Side-chain swaps in an antibody Fv against a bacterial cytoplasmic protein

The target was a bacterial cytoplasmic protein, possibly a single domain of it, with the sequence: MPTQPLDPLTAREHTSRHRDALEASALCGCFYCLTTFPPTEIQEWWDDETTAVCPHCGVDAIIGDSVVALTPEFLKAMQAYWFQD

The starting Fv, numbered sequentially along each chain, was: VH: EVQLQESGPSLVKPSQTLSLTCSVTGDSITDRYWSWIRKFPGNKLEYMGYISETGGAFYHPSLKSRISITRDTSKNQYYLQLNSVTTEDTATYYCASFLGAVWGAGTTVTVSS VL: DIVLTQSPATLSVTPGDSVSLSCRASQSVNNFLHWYQQKSHESPRLLIKYASTLASGIPSRFSGSGSGTDFTLSINSVETEDFGMYFCQQIRYQPWTFGGGTKLEIK

Here is the predicted structure of the unmutated complex.
Amino acid sequence: MPTQPLDPLTAREHTSRHRDALEASALCGCFYCLTTFPPTEIQEWWDDETTAVCPHCGVDAIIGDSVVALTPEFLKAMQAYWFQD
Amino acid sequence: EVQLQESGPSLVKPSQTLSLTCSVTGDSITDRYWSWIRKFPGNKLEYMGYISETGGAFYHPSLKSRISITRDTSKNQYYLQLNSVTTEDTATYYCASFLGAVWGAGTTVTVSS
Amino acid sequence: DIVLTQSPATLSVTPGDSVSLSCRASQSVNNFLHWYQQKSHESPRLLIKYASTLASGIPSRFSGSGSGTDFTLSINSVETEDFGMYFCQQIRYQPWTFGGGTKLEIK
């Protein structure tokens, strides 16, 4: 099945209570501050240690590359949908 | 159109708990992030924290031991609780959308015996 | 915490003057900086998003510039309704912080 772009609303289900998906990722991205980093940099978790907080900006806005193609364009689309209006 | 309105007491005694409500209309509180901000006498603004769309909350480190931000999704309201207040907590309290596009009218709370 | 230093603290002008207000951050916040206006007895009003983007409904005489640590809010031809307080806010790193404000007042 070809990989389709994941729209920002559908991607929402992967942005919380997502620890297993993040730990299965090579790279995580924050769609608030647009940084990327390995999951091992994550130091703060919410929701009984299942929701990640961005180690760079402090906003709970993380998604891992195990569930989406983590491109700069995808992160910017997520930011625009969730944070810029 | 999204609108926010703060409500709560205007006078609280030292050592008591300050409790405020933000009522949100025109959007569901579970679809966005929401902030509490206060303005002290002398025009100093302080970002107190936010509640995320999933119900988790960020708190300013200086307030973390005594602040709570919660919500009731059935009433479309979110709340500020600040424990053990002193006169230094006297301020106008605002609820606002995460990035500041919409603010409530503000409510002035005086902490005095 | 990132400290934002606004200058001048007070700026006295005549309607029709053009002015610039400064906000300097203690470390880079990229373009993650907002500008607000607050008039007496009103809530803050978002003027500029992300250093340079005009917020919805804001007159084009307002503009913002800068990135990193040095930011400027400009008002071309100040109108009487523009007098009040102006605040910058950094939104790059929690805890988010505000500047101390610049009061724009009539000369």
């Amino acid at each position: 099945m070809p990989t389709q772009p994941l729209d920002p609303l559908t991607a929402r289900e992967h942005t919380s209570r997502h620890r297993d998906a993040l730990e299965a990722s090579a790279l995580c991205g924050c769609f608030y501050c647009l940084t990327t980093f390995p999951p091992t940099e994550i130091q703060e978790w919410w929701d009984d240690e299942t929701t990640a907080v961005c180690p760079h900006c402090g906003v709970d806005a993380i998604i891992g590359d195990s569930v989406v193609a983590l491109t700069p364009e995808f992160l910017k689309a997520m930011q625009a949908y969730w944070f810029q209006d | 159109e999204v609108q926010l309105q703060e409500s709560g007491p205007s006078l609280v005694k030292p050592s008591q708990t300050l409790s405020l409500t933000c009522s949100v209309t025109g959007d569901s509180i579970t679809d966005r992030y929401w902030s509490w901000i206060r303005k002290f006498p002398g025009n100093k603004l302080e970002y107190m924290g936010y509640i995320s769309e999933t119900g988790g909350a960020f708190y300013h480190p200086s307030l973390k031991s005594r602040i709570s931000i919660t919500r009731d999704t059935s009433k479309n309201q979110y709340y500020l609780q600040l424990n053990s207040v002193t006169t230094e907590d006297t301020a106008t309290y605002y609820c606002a959308s995460f990035l500041g596009a919409v603010w409530g009218a503000g409510t002035t709370v005086t902490v005095s015996s | 915490d990132i400290v934002l230093t606004q200058s001048p603290a007070t700026l006295s002008v005549t309607p029709g003057d053009s002015v610039s207000l400064s906000c300097r951050a203690s470390q880079s916040v990229n373009n993650f900086l907002h500008w607000y206006q607050q008039k007496s007895h009103e809530s803050p009003r978002l003027l500029i998003k992300y250093a340079s983007t005009l917020a919805s409904g804001i007159p084009s005489r307002f503009s913002g510039s800068g990135s990193g640590t040095d930011f400027t809010l400009s008002i071309n031809s100040v109108e009487t309704e523009d007098f009040g307080m102006y605040f910058c806010q950094q939104i790059r790193y929690q805890p988010w912080t505000f500047g101390g404000g610049t009061k724009l007042e009539i000369k």

All structures and effects on binding were computed, and none was measured.

The first design was VH Thr30Asn + Thr54Asp + Ala57Ile. The backbone of Thr30, in CDR-H1, had hydrogen-bonded to target Arg12, while in CDR-H2 Thr54 lay against target Ser16 and Ala57 grazed target Trp46. Predicted affinity fell sharply. The complex could not be modelled reliably, so there were no new contacts to interpret and no single swap to blame.

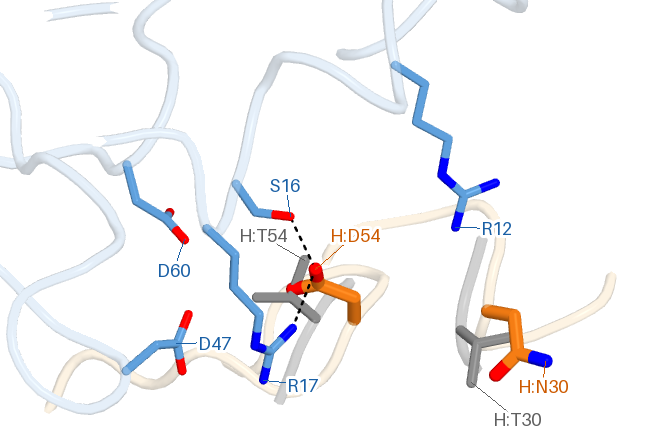
VH Thr54Asp and Thr30Asn with target Arg12, Ser16 and Asp60, showing old side chains in gray, new ones in orange and target residues in blue. Only one of the repeated predictions is pictured each time, with dashes for its possible hydrogen bonds; a bond that most other predictions lack is treated as absent in the text.

Next came VH Arg32Lys + Tyr33Gly with VL Arg92Thr. In CDR-H1, Arg32 had brushed target Tyr81 and Trp82, and Tyr33 had packed against target Asp60 and Phe83 while hydrogen-bonding to the Asp60 backbone. VL Arg92, in CDR-L3, lightly touched target Cys33, Thr35, His56 and Cys57. Predicted affinity dropped steeply, again without a trustworthy pose. Removing the tyrosine ring and hydroxyl was a plausible cause, although that swap was not tested alone.

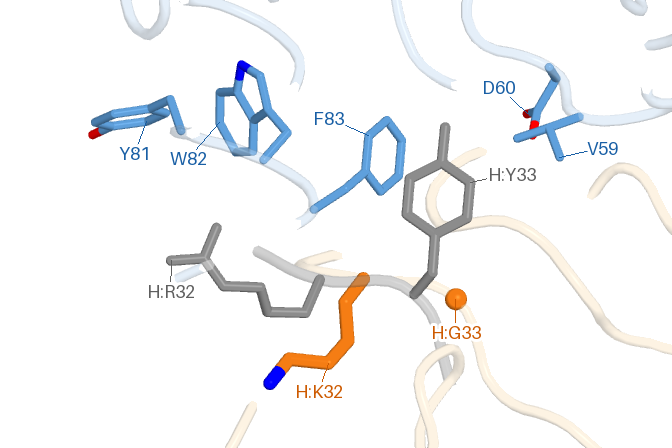
VH Tyr33Gly and Arg32Lys with target Asp60, Tyr81, Trp82 and Phe83.

VL Tyr50Phe removed a hydroxyl from a CDR-L2 residue that had only skimmed target Phe83 and Gln84. Predicted affinity rose, and this became the best design so far. The phenylalanine made no lasting contact with the target, so the contacts did not explain the gain.

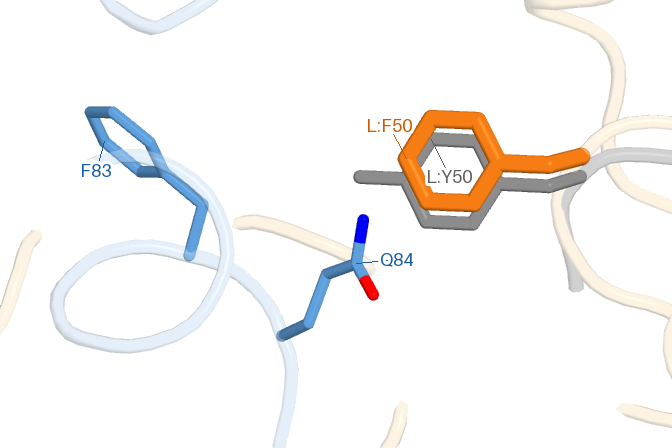
VL Tyr50Phe with target Phe83 and Gln84.

On that background, VH Glu53Tyr + Leu99Phe was combined with VL Gln94Gly. Glu53, in CDR-H2, had formed a salt bridge with target Arg12, and Leu99, in CDR-H3, had rested on target Tyr32 and Phe83. Gln94, in CDR-L3, had a backbone-to-backbone hydrogen bond with target Cys57 and lay against Gly58. The result was a large fall in predicted affinity. VH Tyr53 packed against Arg12 and hydrogen-bonded to target Thr15, and VH Phe99 kept the leucine's partners. VL Gly94 kept the backbone bond but lost the packing, and VH Thr30 let go of Arg12. Crowding by the larger rings or a floppier CDR-L3 could have been responsible.

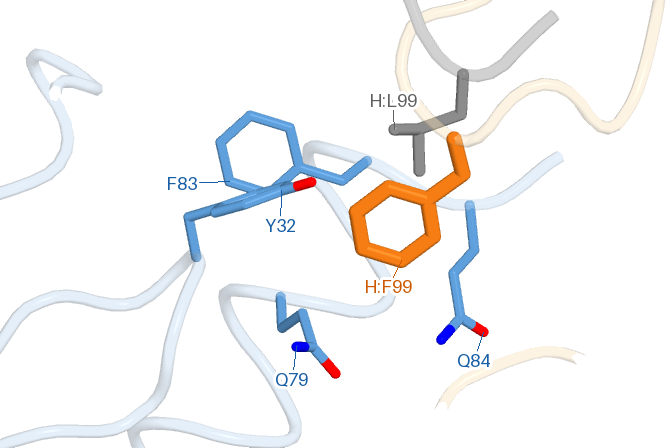
VH Leu99Phe with target Tyr32, Gln79, Phe83 and Gln84.

VL Phe32Ser replaced a CDR-L1 ring that had sat against target Tyr32 and Cys33. Predicted affinity held about level, and the swap was not kept. The serine hydrogen-bonded to the Cys33 backbone. Elsewhere VH Phe58 and Leu99 gained packing, while VH Thr30 and Tyr33 lost contacts, so gains and losses may have cancelled.

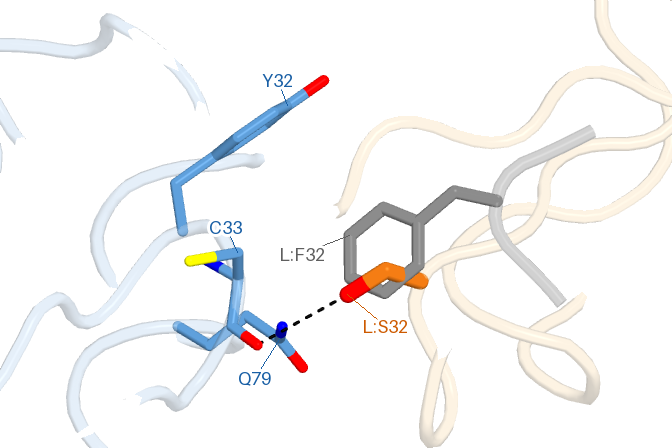
VL Phe32Ser with target Tyr32, Cys33 and Gln79.

In CDR-H2, VH Phe58Thr shortened a side chain that had leaned on target Trp46. Predicted affinity fell. Threonine still touched the tryptophan, but a short, branched side chain probably covered less of its broad ring.

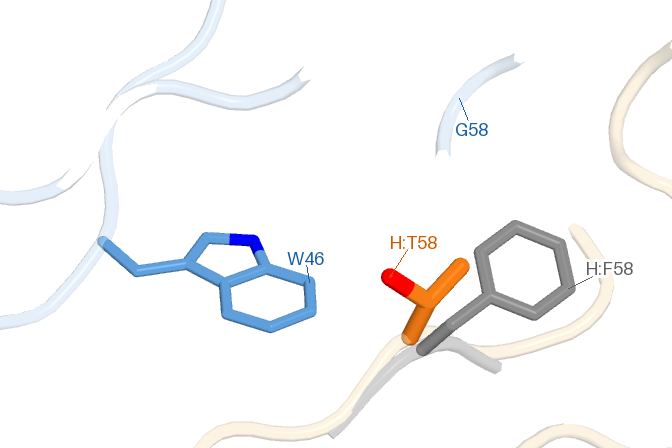
VH Phe58Thr with target Trp46 and Gly58.

The following design was VH Arg32Glu + Tyr33Gly + Ala57Ile. Arg32 had been in light contact with target Tyr81, Trp82 and Asp85, Tyr33 had engaged target Asp60 and Phe83, and Ala57 had just reached target Trp46. There was a steep fall in predicted affinity. Neither Glu32 nor Gly33 held on to the target, and Ile57 only brushed target Glu44 and Trp46. VH Tyr50 lost its contacts with Trp46 and the Asp60 backbone, while VL Phe32 picked up target Leu34 and Gln79. This suggested that the Fv had shifted, perhaps for want of the Tyr33 anchor.

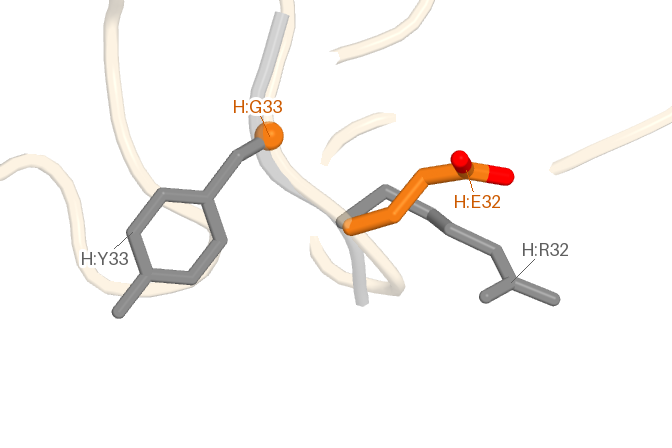
VH Tyr33Gly and Arg32Glu, with the old binder laid onto the new pose and no target residue near enough to draw.

VH Ala57Val tested the position at the edge of target Trp46 on its own. Predicted affinity fell sharply. Valine made the same glancing contact as alanine, which left the loss unexplained. One possibility was that CDR-H2 could not keep its shape with a bulkier residue here, which would also fit both designs containing Ile57.

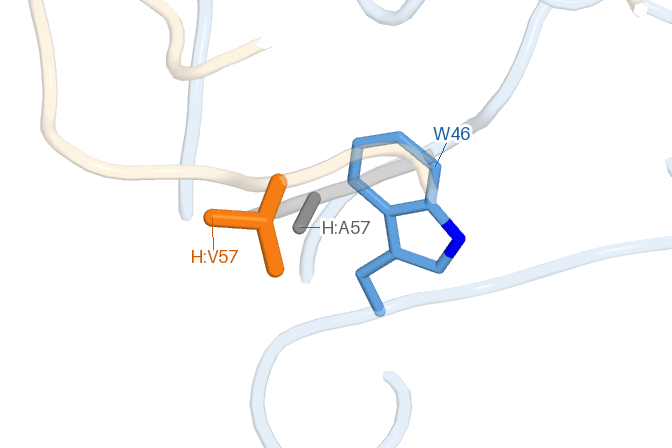
VH Ala57Val with target Trp46.

VH Phe58Lys exchanged the ring lying on target Trp46 for a long, positively charged side chain. With it, predicted affinity rose, making this the best design so far. Lysine still packed against Trp46 and added a salt bridge to target Glu44, although VH Tyr50 lost its hydrogen bond to the target Asp60 side chain. Reach seemed to matter: unlike threonine, lysine could lay its methylene groups along the tryptophan and carry a charge to the nearby acid.

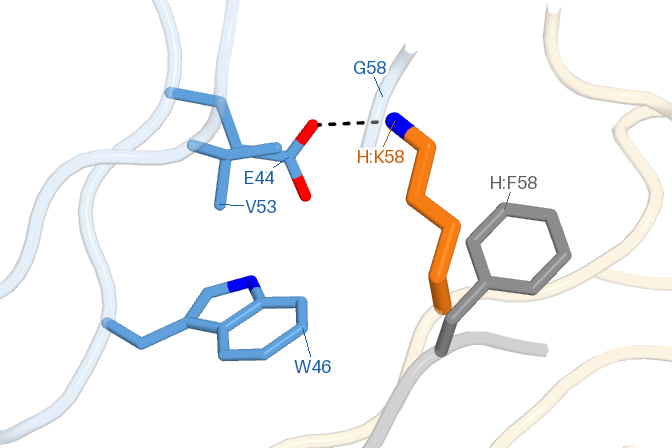
VH Phe58Lys with target Glu44, Trp46, Val53 and Gly58.

VH Phe98Gln put a polar amide in CDR-H3, where the phenylalanine had nestled against target Tyr32, Val59 and Phe83. Predicted affinity fell a long way. Glutamine retained only the Phe83 contact, and the hydrogen bond to the target Asp60 side chain passed from VH Tyr33 to VH Tyr50. This hydrophobic patch probably needed a large nonpolar residue to cover it.

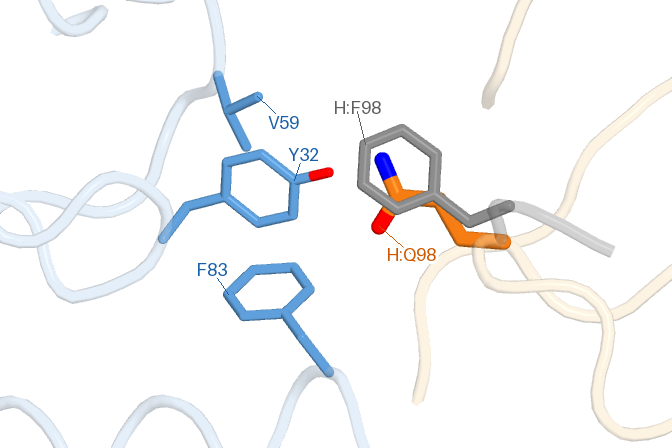
VH Phe98Gln with target Tyr32, Val59 and Phe83.

VH Ile29Val trimmed a CDR-H1 residue that had no stable contact with the target. Predicted affinity was essentially unchanged, and isoleucine stayed. Valine also remained clear of the target, as might be expected of a conservative swap, though VH Glu53 now touched target Trp82.

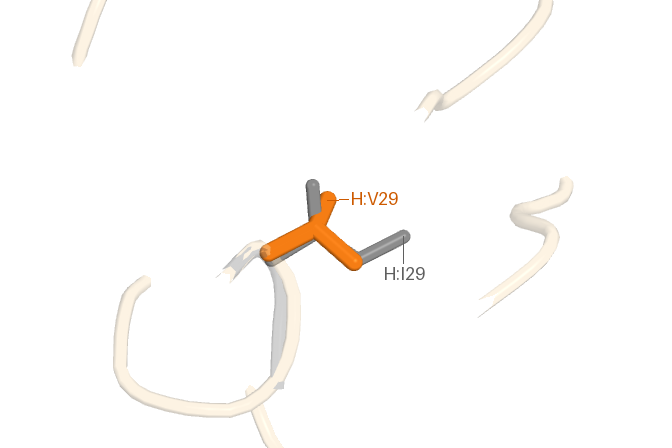
VH Ile29Val, with no target residue close enough to be shown.

Another design joined VH Glu53Leu + Gly56Asn with VL Ile91Val. In CDR-H2, Glu53 had paired with target Arg12 and Gly56 had scarcely reached target Trp46. Ile91, in CDR-L3, had hydrogen-bonded through its backbone to target Tyr32. A rise in predicted affinity made this the best design so far, and all three swaps were carried forward. VH Leu53 gave up the salt bridge and packed against target Trp82, while VH Asn56 lay against Trp46 and hydrogen-bonded to target Asp47. VL Val91 kept the backbone bond, and VH Lys58 gained contact with target Gly58. The added packing and hydrogen bonding may have outweighed the lost ion pair, especially as VH Asp31 still paired with Arg12, but the separate contributions were unknown.

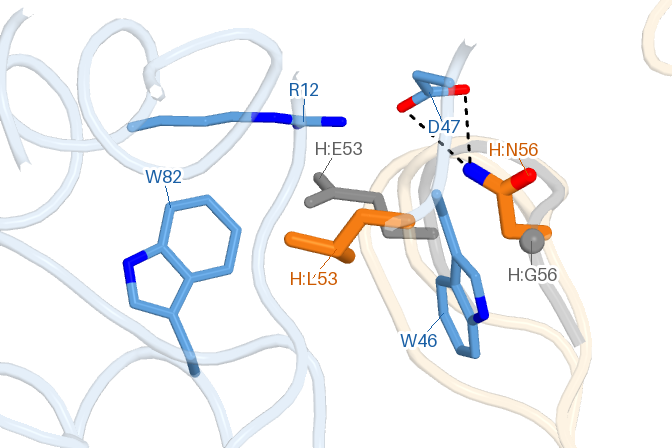
VH Glu53Leu and Gly56Asn with target Arg12, Trp46, Asp47 and Trp82.

VH Asp31Thr + Ala57Lys was then tried with VL Phe32Leu. Asp31, in CDR-H1, had made the salt bridge to target Arg12, Ala57 had grazed target Trp46, and VL Phe32 had covered target Tyr32 and Cys33. Predicted affinity fell heavily. Thr31 found no steady partner, Lys57 still only grazed Trp46, and VL Leu32 kept just Cys33. Despite some new packing elsewhere, VH Thr30 lost its hydrogen bond to Arg12, VH Tyr50 its bond to the target Asp60 backbone, and VH Ser52 its bond to that side chain. The missing charge and the extra bulk at VH position 57 were both likely contributors.

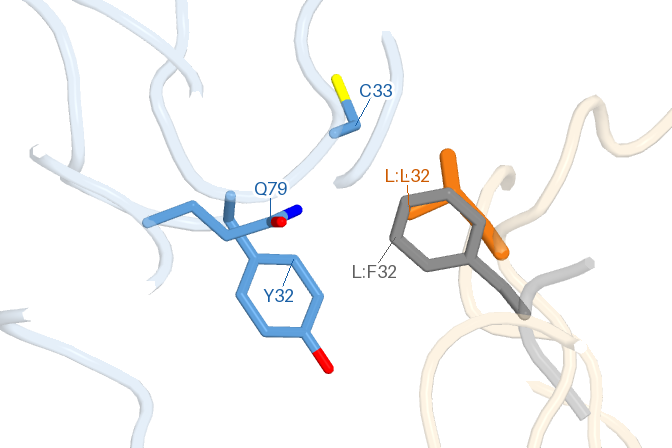
VL Phe32Leu with target Tyr32, Cys33 and Gln79.

VH Ala101Ser added a hydroxyl to a CDR-H3 residue that had barely reached target Asp85. Predicted affinity hardly moved, so the swap was left out. Serine did hydrogen-bond to Asp85, but a bond to this terminal, presumably exposed residue may have been worth little more than one to water.

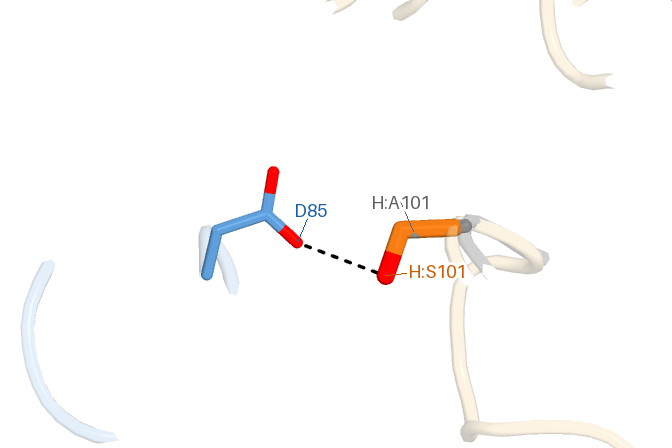
VH Ala101Ser with target Asp85.

VH Asp31Thr was also combined with VL Phe32His + Arg92Phe. Asp31 had paired with target Arg12, Phe32 had packed against target Tyr32 and Cys33, and Arg92 had skirted target Thr35, His56 and Cys57. Predicted affinity fell. VL His32 kept the packing and hydrogen-bonded to the Tyr32 backbone, while VL Phe92 settled against Cys33 and Thr35 and made a backbone bond with Cys57. However, VH Thr31 and Thr30 both lacked contact with Arg12, VH Leu53 left target Trp82, and VH Lys58 left target Gly58. The VL gains apparently did not make up for the looser VH grip.

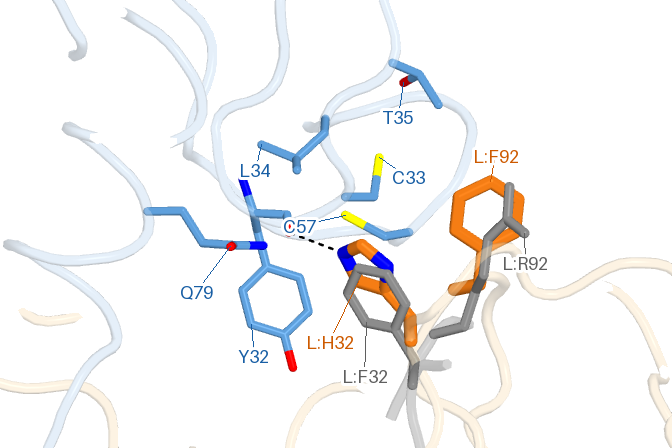
VL Phe32His and Arg92Phe with target Tyr32, Cys33, Thr35 and Cys57.

The best design overall carried VH Glu53Leu + Gly56Asn + Phe58Lys and VL Tyr50Phe + Ile91Val. Its interface was modelled with confidence, and its predicted affinity was far above that of the start. Its sequence was: VH: EVQLQESGPSLVKPSQTLSLTCSVTGDSITDRYWSWIRKFPGNKLEYMGYISLTGNAKYHPSLKSRISITRDTSKNQYYLQLNSVTTEDTATYYCASFLGAVWGAGTTVTVSS VL: DIVLTQSPATLSVTPGDSVSLSCRASQSVNNFLHWYQQKSHESPRLLIKFASTLASGIPSRFSGSGSGTDFTLSINSVETEDFGMYFCQQVRYQPWTFGGGTKLEIK

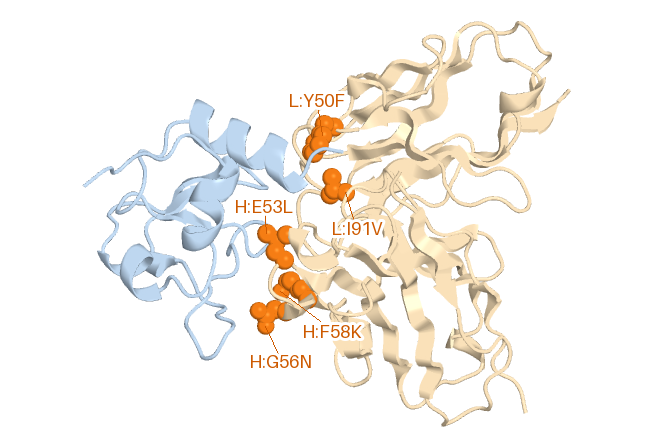
The whole final complex, with the target in pale blue, the binder in pale orange and side chains that differ from the start as orange spheres.

For this target, the predictions favored nonpolar cover over target Tyr32, Val59 and Phe83, supplied chiefly by VH Phe98 and Leu99 with VL Trp96. They favored hydrogen-bonding hydroxyls around target Asp60, from VH Tyr33, Tyr50 and Ser52, and apparently an acid at VH position 31 facing target Arg12. Around target Trp46, a long basic side chain at VH position 58 did best, reaching target Glu44. VH Asn56 beside target Asp47 and VH Leu53 on target Trp82 were favored as part of a set that included VL Val91. VL position 50 preferred phenylalanine to tyrosine, and CDR-L3 held target Tyr32 and Cys57 through backbone hydrogen bonds.

The predictions argued against enlarging VH Ala57, putting a polar amide in place of VH Phe98, or shortening VH position 58 to threonine. Removing VH Tyr33 or Asp31 also looked costly, though each was tested only alongside other swaps. New hydrogen bonds from serines at VL position 32 or VH position 101 brought no predicted gain.